The target is a putative pterin-4-alpha-carbinolamine dehydratase from an unclassified Streptomyces.

Target sequence: MPSDPLSQKEIEDRLRELPGWAFGDDRIERTYRVGTHRDAGALVAHICAVQDELNHHSELTLGYNTVRLSVNSHDAGDVVTEQDFGLAERVEALAPAHGAS

Starting antibody Fv, numbered sequentially along each chain: VH: DVQLQESGPSLVKPSQTLSLTCSVTGDSITKRSWSWIRKFPGNRLEYMGYVFRSGFTLYNPSLKSRISITRDTSKNQYYLDLNSVTTEDTATYYCANRLLEYWGQGTLVTVSA VL: DIVLTQSPATLSVTPGNSVSLSCRASQSVSDYLHWYQQKSHESPRLLIKFASERASGIPSRFSGSGSGTDFTLSINSVETEDFGMYFCQQLYSPPSTFGGGTKLEIK

Here is the predicted structure of the unmutated complex.
């Protein structure tokens, strides 16, 4: 069942618990920095596995030592929903094990 | 109005598991992220970790694999388990929401032989 | 871990005077800095969230300022009920950390 769109105020309130995440262009996004390119690749692989488990996928960009996520909910009209925050929370929980900041 | 209440033993022996319950009233625990904090003798506060709305957790690495935070949404409760305690774990333990706007009253746990 | 250094450790003040308490972070925490009051035998009470936003029900004599690494809690016209411990907390970088506290006591 698709989640309902969140208002801009609701999004901003939720982002106050997620430092480093930002809202723009009807998406939430975060860039993680890691120690090496191999560490960035490992983080991407873990995020991909989590996204498949949640059946919710972001645009992922692998840089030299960075990983950027950008996500919204296509089935809700390309806007931010609770599903996007659920993904953000899961990535926040796994990121420390990768040395990501 | 959100209210939190810690419960559990006040005395735990070294090497045992310290287990505490936080009972939440006034809101569903699935609507917020929830945390455990402790205050050592000498006024040092430590943020132990929290559970997200989604049920995933983030722990203070100083506690390594000793800490577990879980919840039971049907009872509107969440829990702290701290394994292999020593006398250095003697503290007042508080439950609170992630941003620490609402606090329980605190429960003193003494770890002693 | 981000270290928060609070100064002074103890501040003696006559009721009616104003005070400022300092919290310095070892690296930037943006505005993710909260202030708490804790009186003897009580739970901490949130005073200021996000460096400058007064929490619900907190008297206007409390105010917060700063960003990045330098933060100040100001109490205008201290009242007898204000005596106790004051802690700052950063919520920017895991793990969240607290300062060592400032004791506000009657002069």
């Amino acid at each position: 069942m698709p989640s309902d769109p969140l208002s801009q105020k609701e999004i901003e309130d939720r982002l106050r618990e997620l430092p480093g995440w930002a809202f723009g262009d009807d998406r939430i996004e975060r860039t993680y920095r890691v120690g090496t390119h191999r560490d960035a690749g490992a983080l991407v692989a873990h995020i991909c596995a989590v996204q498949d488990e949640l059946n919710h996928h972001s645009e992922l960009t692998l840089g030299y030592n960075t990983v950027r996520l950008s996500v919204n909910s296509h089935d809700a009209g390309d806007v931010v929903t609770e599903q996007d925050f659920g993904l953000a929370e899961r990535v926040e929980a796994l990121a420390p094990a990768h040395g990501a900041s | 109005d959100v209210q939190l209440q810690e419960s559990g033993p006040s005395l735990v022996k070294p090497s045992q598991t310290l287990s505490l319950t936080c009972s939440v009233t006034g809101d569903s625990i699935t609507k917020r992220s929830w945390s455990w904090i402790r205050k050592f003798p000498g006024n040092r506060l430590e943020y132990m970790g929290y559970v997200f709305r989604s049920g995933f957790t983030l722990y203070n690495p100083s506690l390594k694999s000793r800490i577990s935070i879980t919840r039971d949404t049907s009872k509107n409760q969440y829990y702290l388990d701290l394994n292999s305690v020593t006398t250095e774990d003697t503290a007042t333990y508080y439950c609170a929401n992630r941003l620490l706007e609402y606090w329980g009253q605190g429960t003193l746990v003494t770890v002693s032989a | 871990d981000i270290v928060l250094t609070q100064s002074p450790a103890t501040l003696s003040v006559t009721p009616g005077n104003s005070v400022s308490l300092s919290c310095r972070a070892s690296q930037s925490v943006s505005d993710y800095l909260h202030w708490y009051q804790q009186k003897s035998h009580e739970s901490p009470r949130l005073l200021i969230k996000f460096a400058s936003e007064r929490a619900s029900g907190i008297p206007s004599r409390f105010s917060g300022s700063g960003s990045g690494t330098d933060f100040t809690l100001s109490i205008n016209s201290v009242e007898t009920e204000d005596f106790g411990m004051y802690f700052c907390q950063q919520l920017y970088s895991p793990p969240s950390t607290f300062g060592g506290g400032t004791k506000l006591e009657i002069k």

Every structure and outcome here is computed, and none has been confirmed by experiment.

Problem: Is heavy S33F with heavy R98K an upgrade on the starting template?

Solution: No, a predicted downgrade. Both original residues only graze target E17. Heavy F33 packs against target E17 and E89, and heavy K98 hydrogen-bonds to the E17 backbone. Heavy R53 gains a salt bridge to target E89, but heavy S54 loses its hydrogen bonds there and light Y92 leaves target P19. Those losses may outweigh the gains.

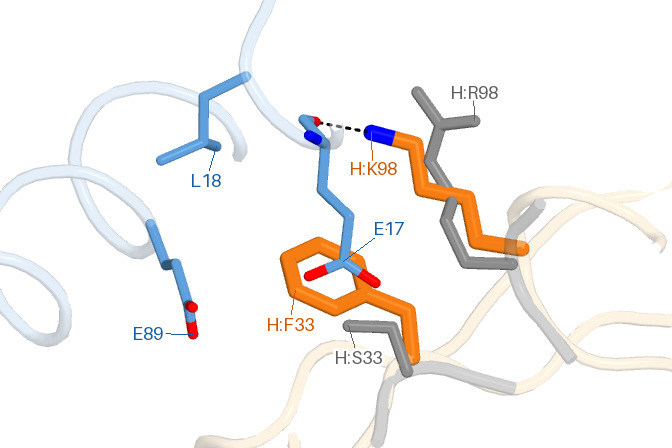
Heavy S33F and R98K near target E17, L18 and E89, with old side chains gray, new ones orange and target residues blue. Dashes in these pictures mark polar contacts in a single prediction; a bond that most other predictions lack is treated as absent in the text.

Problem: Is complex formation favoured or disfavoured by heavy L58G with light Y32A?

Solution: Disfavoured, in the prediction. Light Y32 spans target R16 and P19, whereas alanine reaches only P19. Heavy 58 makes little contact either way. The binder shifts and picks up other contacts, but heavy S54 loses its backbone hydrogen bond to target E89.

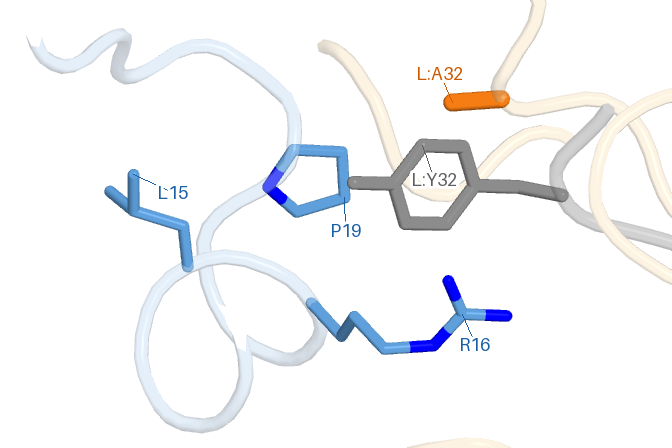
Light Y32A beside target L15, R16 and P19.

Problem: Should heavy S54N with light Y32M be considered a downgrade?

Solution: Yes, a large predicted downgrade. The mutations replace a serine bonded to target E89 and a ring resting on target R16 and P19. The variant cannot be placed reliably, so there are no new contacts to interpret.

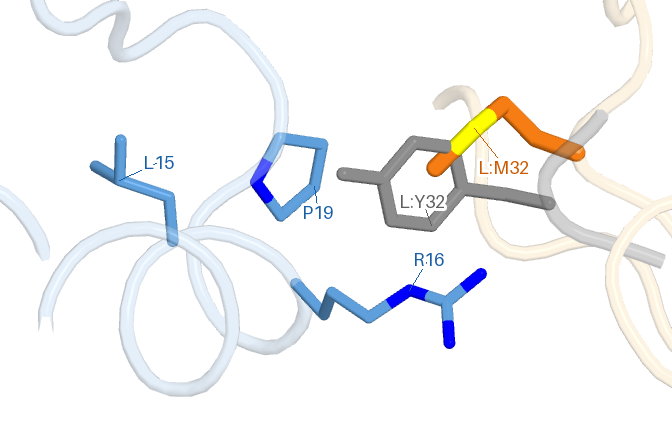
Light Y32M laid onto the template's pose, near target L15, R16 and P19.

Problem: Is binding enhanced by heavy T57W with light F50P?

Solution: No, predicted binding is greatly diminished. Heavy 57 merely brushes target A93 before and after. Light P50 gives up the phenylalanine's packing on target R16, and light E53 loses its salt bridge to that arginine. A looser hold on R16 is a plausible cause, although heavy L99 now leans on it.

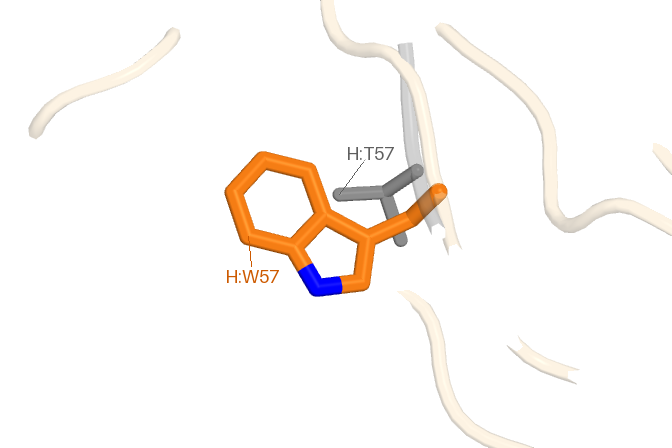
Heavy T57W, with no target residue close enough to draw.

Problem: Heavy F56V plus light Y92L: good idea or bad idea for binding?

Solution: Neither, really. Predicted binding holds steady, and the template stays. Heavy V56 meets target R90 as the ring did, while light L92 keeps only a trace of the tyrosine's contact with target P19. A ring seems dispensable at heavy 56.

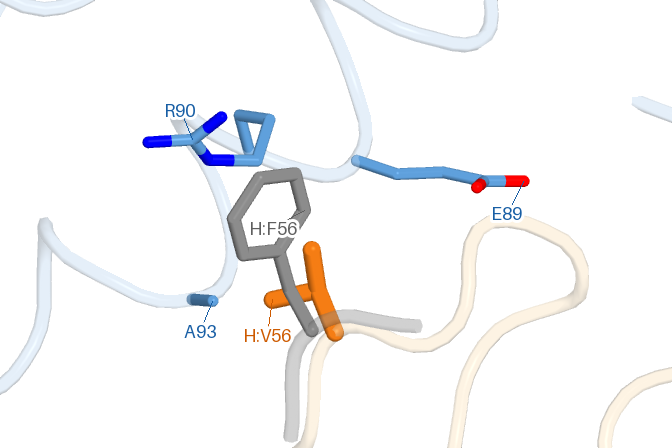
Heavy F56V beside target E89, R90 and A93.

Problem: Which binds more tightly, the template or the variant with heavy R53V and L58E?

Solution: The template, by a wide predicted margin. Heavy R53 lies against target R14 despite their shared positive charge, and heavy L58 skims target E92 and P96. The variant has no dependable pose. A glutamate near target E92 could be repelled, but that is conjecture.

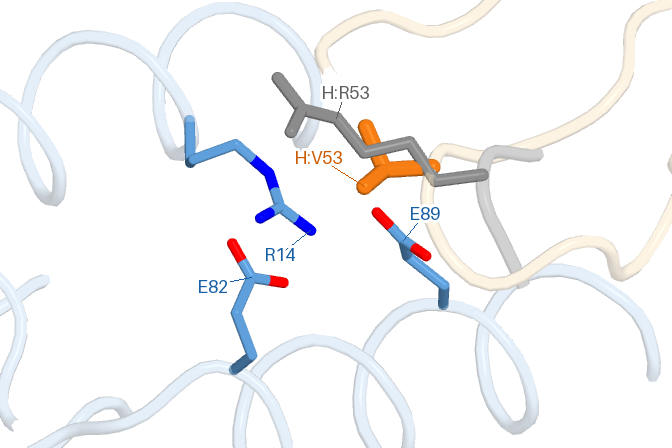
Heavy R53V near target R14, E82 and E89.

Problem: Is heavy F56V with heavy L100S an upgrade?

Solution: Yes, a predicted upgrade, and both mutations enter the template. Heavy V56 packs against target E89 as well as R90, the ring's old partner. Heavy 100 has no lasting target contact in either form. Since F56V made no difference alongside light Y92L, the accompanying mutation seems to matter, though the contacts do not show how L100S would help.

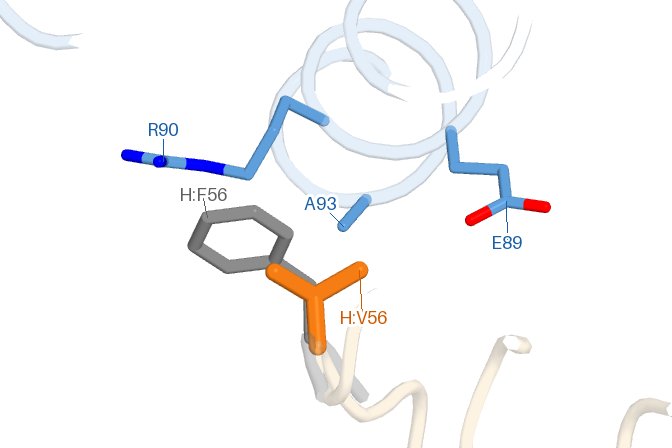
Heavy F56V with target E89, R90 and A93.

Problem: Do heavy S33F and light Y32W favour or disfavour complex formation?

Solution: They are predicted to disfavour it. In the new template, heavy S33 hydrogen-bonds to target E17, and light Y32 to the target R16 backbone. Heavy F33 trades its bond for packing on target E17, L18 and E89. Light W32 leaves R16 to lie over target P19 and G20, and light Y92 loses P19, so the cost may fall on the light chain.

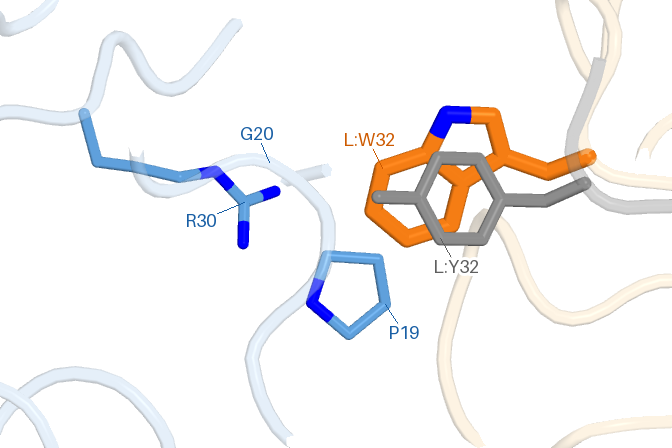
Light Y32W near target P19, G20 and R30, with the old binder laid onto the new pose.

Problem: Should we count heavy S33R, R53K and T57D together as a downgrade?

Solution: Yes, a steep one in the prediction. In the template these positions bond to target E17, rest on R14 and graze A93, respectively. An arginine near acidic E17 sounds complementary, yet no trustworthy pose emerges to show which mutation is responsible.

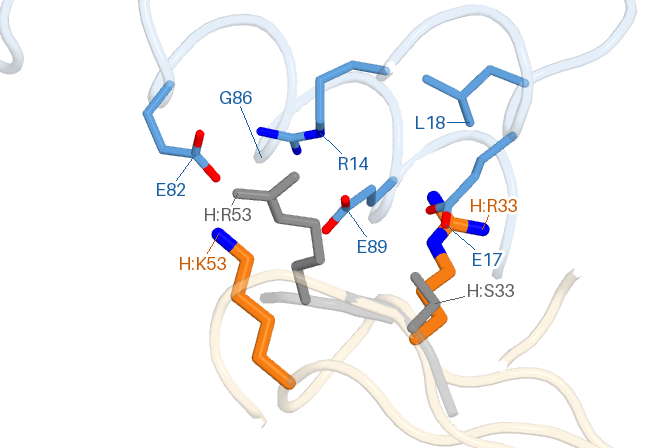
Heavy R53K and S33R laid onto the template's pose, near target R14, E17, E82 and E89.

Problem: Do heavy S33F, S54V and V56T enhance binding?

Solution: Yes, predicted binding is enhanced, and all three join the template. Heavy F33 packs on target E17, L18 and E89, with a backbone hydrogen bond to E17. Heavy V54 loses the serine's side-chain bond to target E89, but keeps the backbone one and adds packing on E89 and R90. Heavy T56 retains target R90.

S33F appeared in two losing rounds, so context evidently matters. Glutamate and arginine have hydrocarbon stems beneath their charged tips, which may explain why nonpolar side chains can suit this patch.

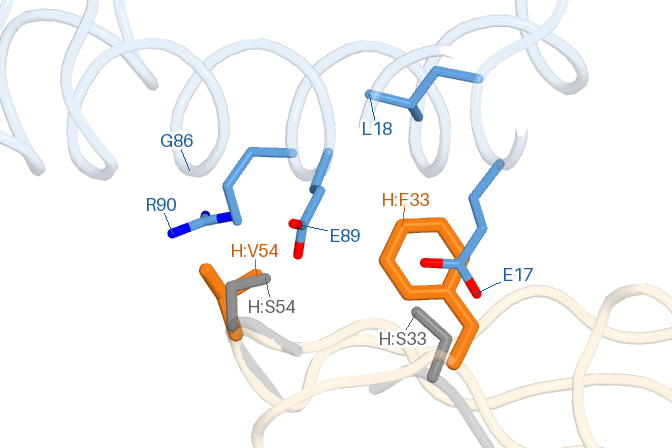
Heavy S54V and S33F among target E17, L18, G86, E89 and R90.

Problem: Heavy F33K plus heavy T57Y: good idea or bad idea?

Solution: Bad idea; predicted binding drops sharply. Lysine replaces the ring lying across target E17, L18 and E89, while tyrosine adds bulk where threonine hardly reaches target A93. The pose is too uncertain to explain the drop.

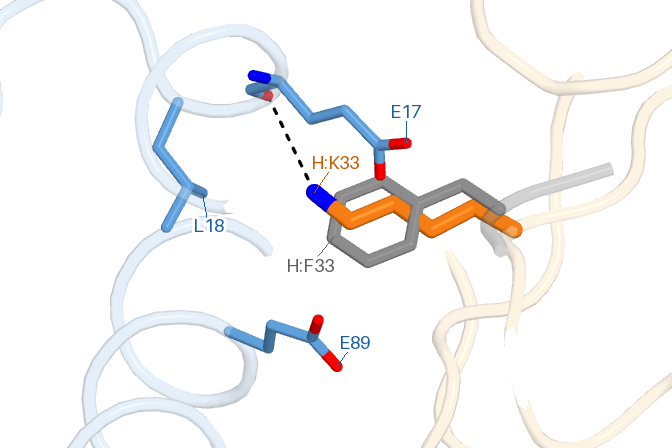
Heavy F33K beside target E17, L18 and E89.

Problem: Compare the heavy F33I and R98K variant with the template: which binds more tightly?

Solution: The variant is predicted to, and it becomes the template. Heavy I33 keeps only the packing on target E17. Heavy K98 preserves the arginine's hydrogen bond to the E17 backbone, without its packing. Meanwhile, heavy R53 gains salt bridges to target E17 and E89. The smaller side chains may give it room to reach both acids, though neither mutation is tested alone.

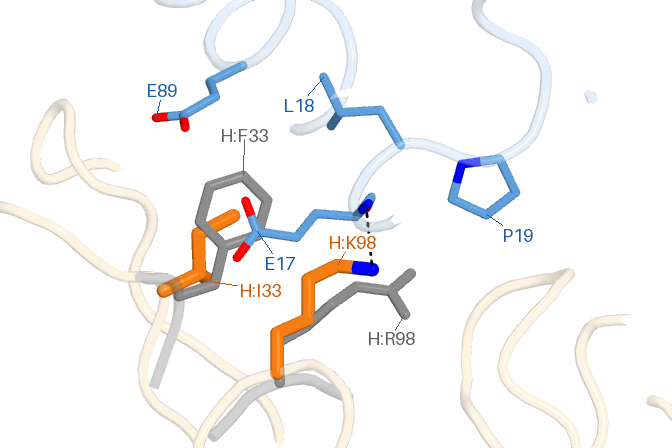
Heavy F33I and R98K near target E17, L18, P19 and E89.

Problem: Is heavy I33L with light Y32F an upgrade?

Solution: No, a computed downgrade. Heavy L33 only skims target E17, where isoleucine packed. Light F32 keeps target P19 but loses both the packing and the backbone hydrogen bond at target R16, whose salt bridge passes from light D31 to light E53. Even a moved branch or a missing hydroxyl may matter.

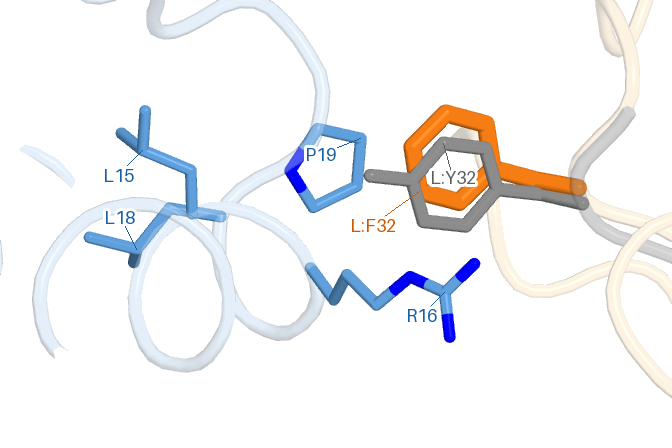
Light Y32F beside target L15, R16, L18 and P19.

Problem: Is complex formation favoured or disfavoured by heavy L58P with light Y92G?

Solution: Strongly disfavoured, as modelled. Heavy L58 and light Y92 rest on target P96 and P19, respectively. Heavy P58 loses contact, light G92 scarcely reaches P19, and light Y32 loses its hydrogen bond to target R16. Uncovering two nonpolar proline rings probably contributes.

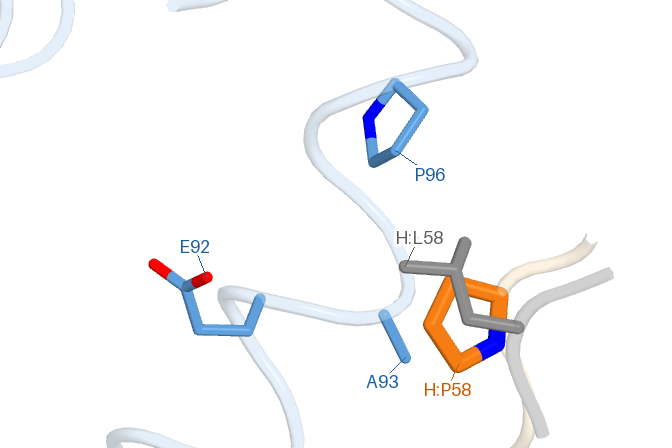
Heavy L58P near target E92, A93 and P96.

Problem: Should heavy F52M with light Y92R be considered a downgrade?

Solution: Yes, a predicted downgrade. Heavy M52 still meets target E89, E92 and A93. Light R92 still meets target P19, but brings a positive charge close to target R30. That repulsion may hurt, as may the loss of heavy I33's packing on target E17.

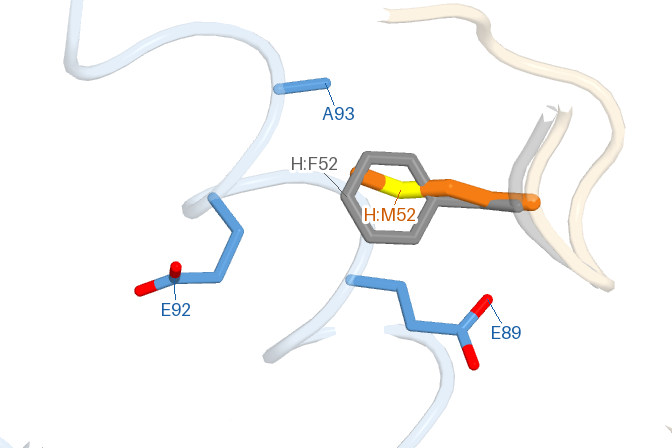
Heavy F52M beside target E89, E92 and A93.

Problem: Is binding enhanced by heavy R53P with light D31N?

Solution: No, predicted binding is diminished. Heavy P53 still touches target R14 and E89, but loses the salt bridges to E17 and E89 and the backbone hydrogen bond to E89. Proline has neither a charge nor a backbone NH. Neutral light N31 likewise drops the salt bridge to target R16. New contacts elsewhere apparently cannot compensate.

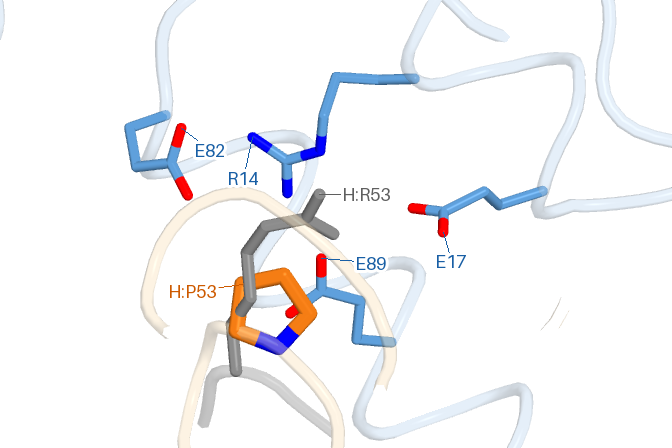
Heavy R53P among target R14, E17, E82 and E89.

Problem: Heavy V54N plus light Y32W: good idea or bad idea?

Solution: Bad idea; expected affinity falls. Heavy N54 keeps target R90 but loses G86 and the backbone bond to E89. Light W32 spreads across target R16 through P19, yet lacks the tyrosine's bond to the R16 backbone. Broader contact seems a poor trade for those hydrogen bonds.

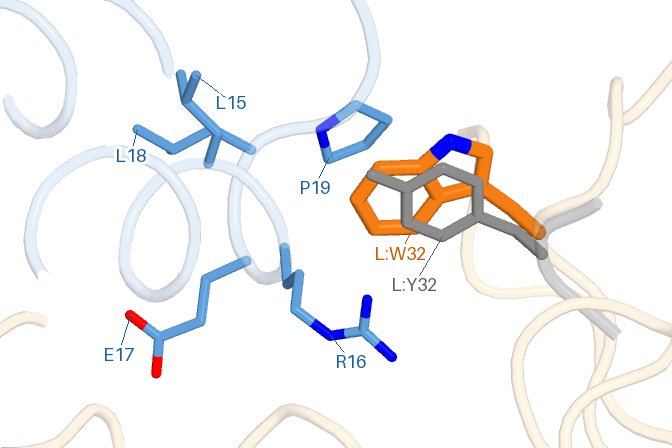
Light Y32W beside target L15, R16, E17, L18 and P19.

The best design is the template from round 12, carrying heavy S33I, S54V, F56T, R98K and L100S with an unchanged light chain. It is predicted to bind far better than the start, through a confidently modelled interface.

Final sequence: VH: DVQLQESGPSLVKPSQTLSLTCSVTGDSITKRIWSWIRKFPGNRLEYMGYVFRVGTTLYNPSLKSRISITRDTSKNQYYLDLNSVTTEDTATYYCANKLSEYWGQGTLVTVSA VL: DIVLTQSPATLSVTPGNSVSLSCRASQSVSDYLHWYQQKSHESPRLLIKFASERASGIPSRFSGSGSGTDFTLSINSVETEDFGMYFCQQLYSPPSTFGGGTKLEIK

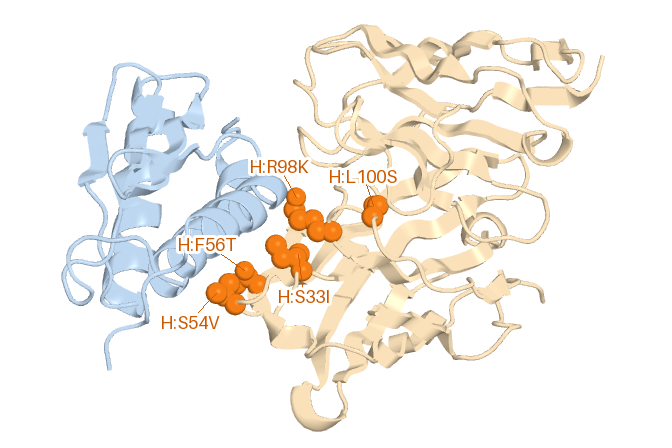
The final complex, with the target pale blue, the binder pale orange and side chains that differ from the start as orange spheres.

So what does this target want? Mutations always came in groups, so lessons about single positions are inferences. At target E17 and E89, the predictions favour a positive charge with nonpolar neighbours: arginine at heavy 53 bridging both acids, isoleucine at heavy 33, phenylalanine at heavy 52 and valine at heavy 54. Lysine at heavy 98 bonds to the E17 backbone, with heavy L99 packed alongside.

At target R16 and P19, they favour aromatic rings at light 32, 50 and 92, especially a tyrosine at 32 that both packs and hydrogen-bonds. An acid such as light D31 pairs with target R16, and leucine at heavy 58 covers target P96.

The predictions discourage replacing light Y32, heavy R53, heavy T57 or heavy L58, although contacts do not explain the T57 results. They also go against variants with a positive charge at heavy 33 or light 92, asparagine at heavy 54, or proline at heavy 53, heavy 58 or light 50.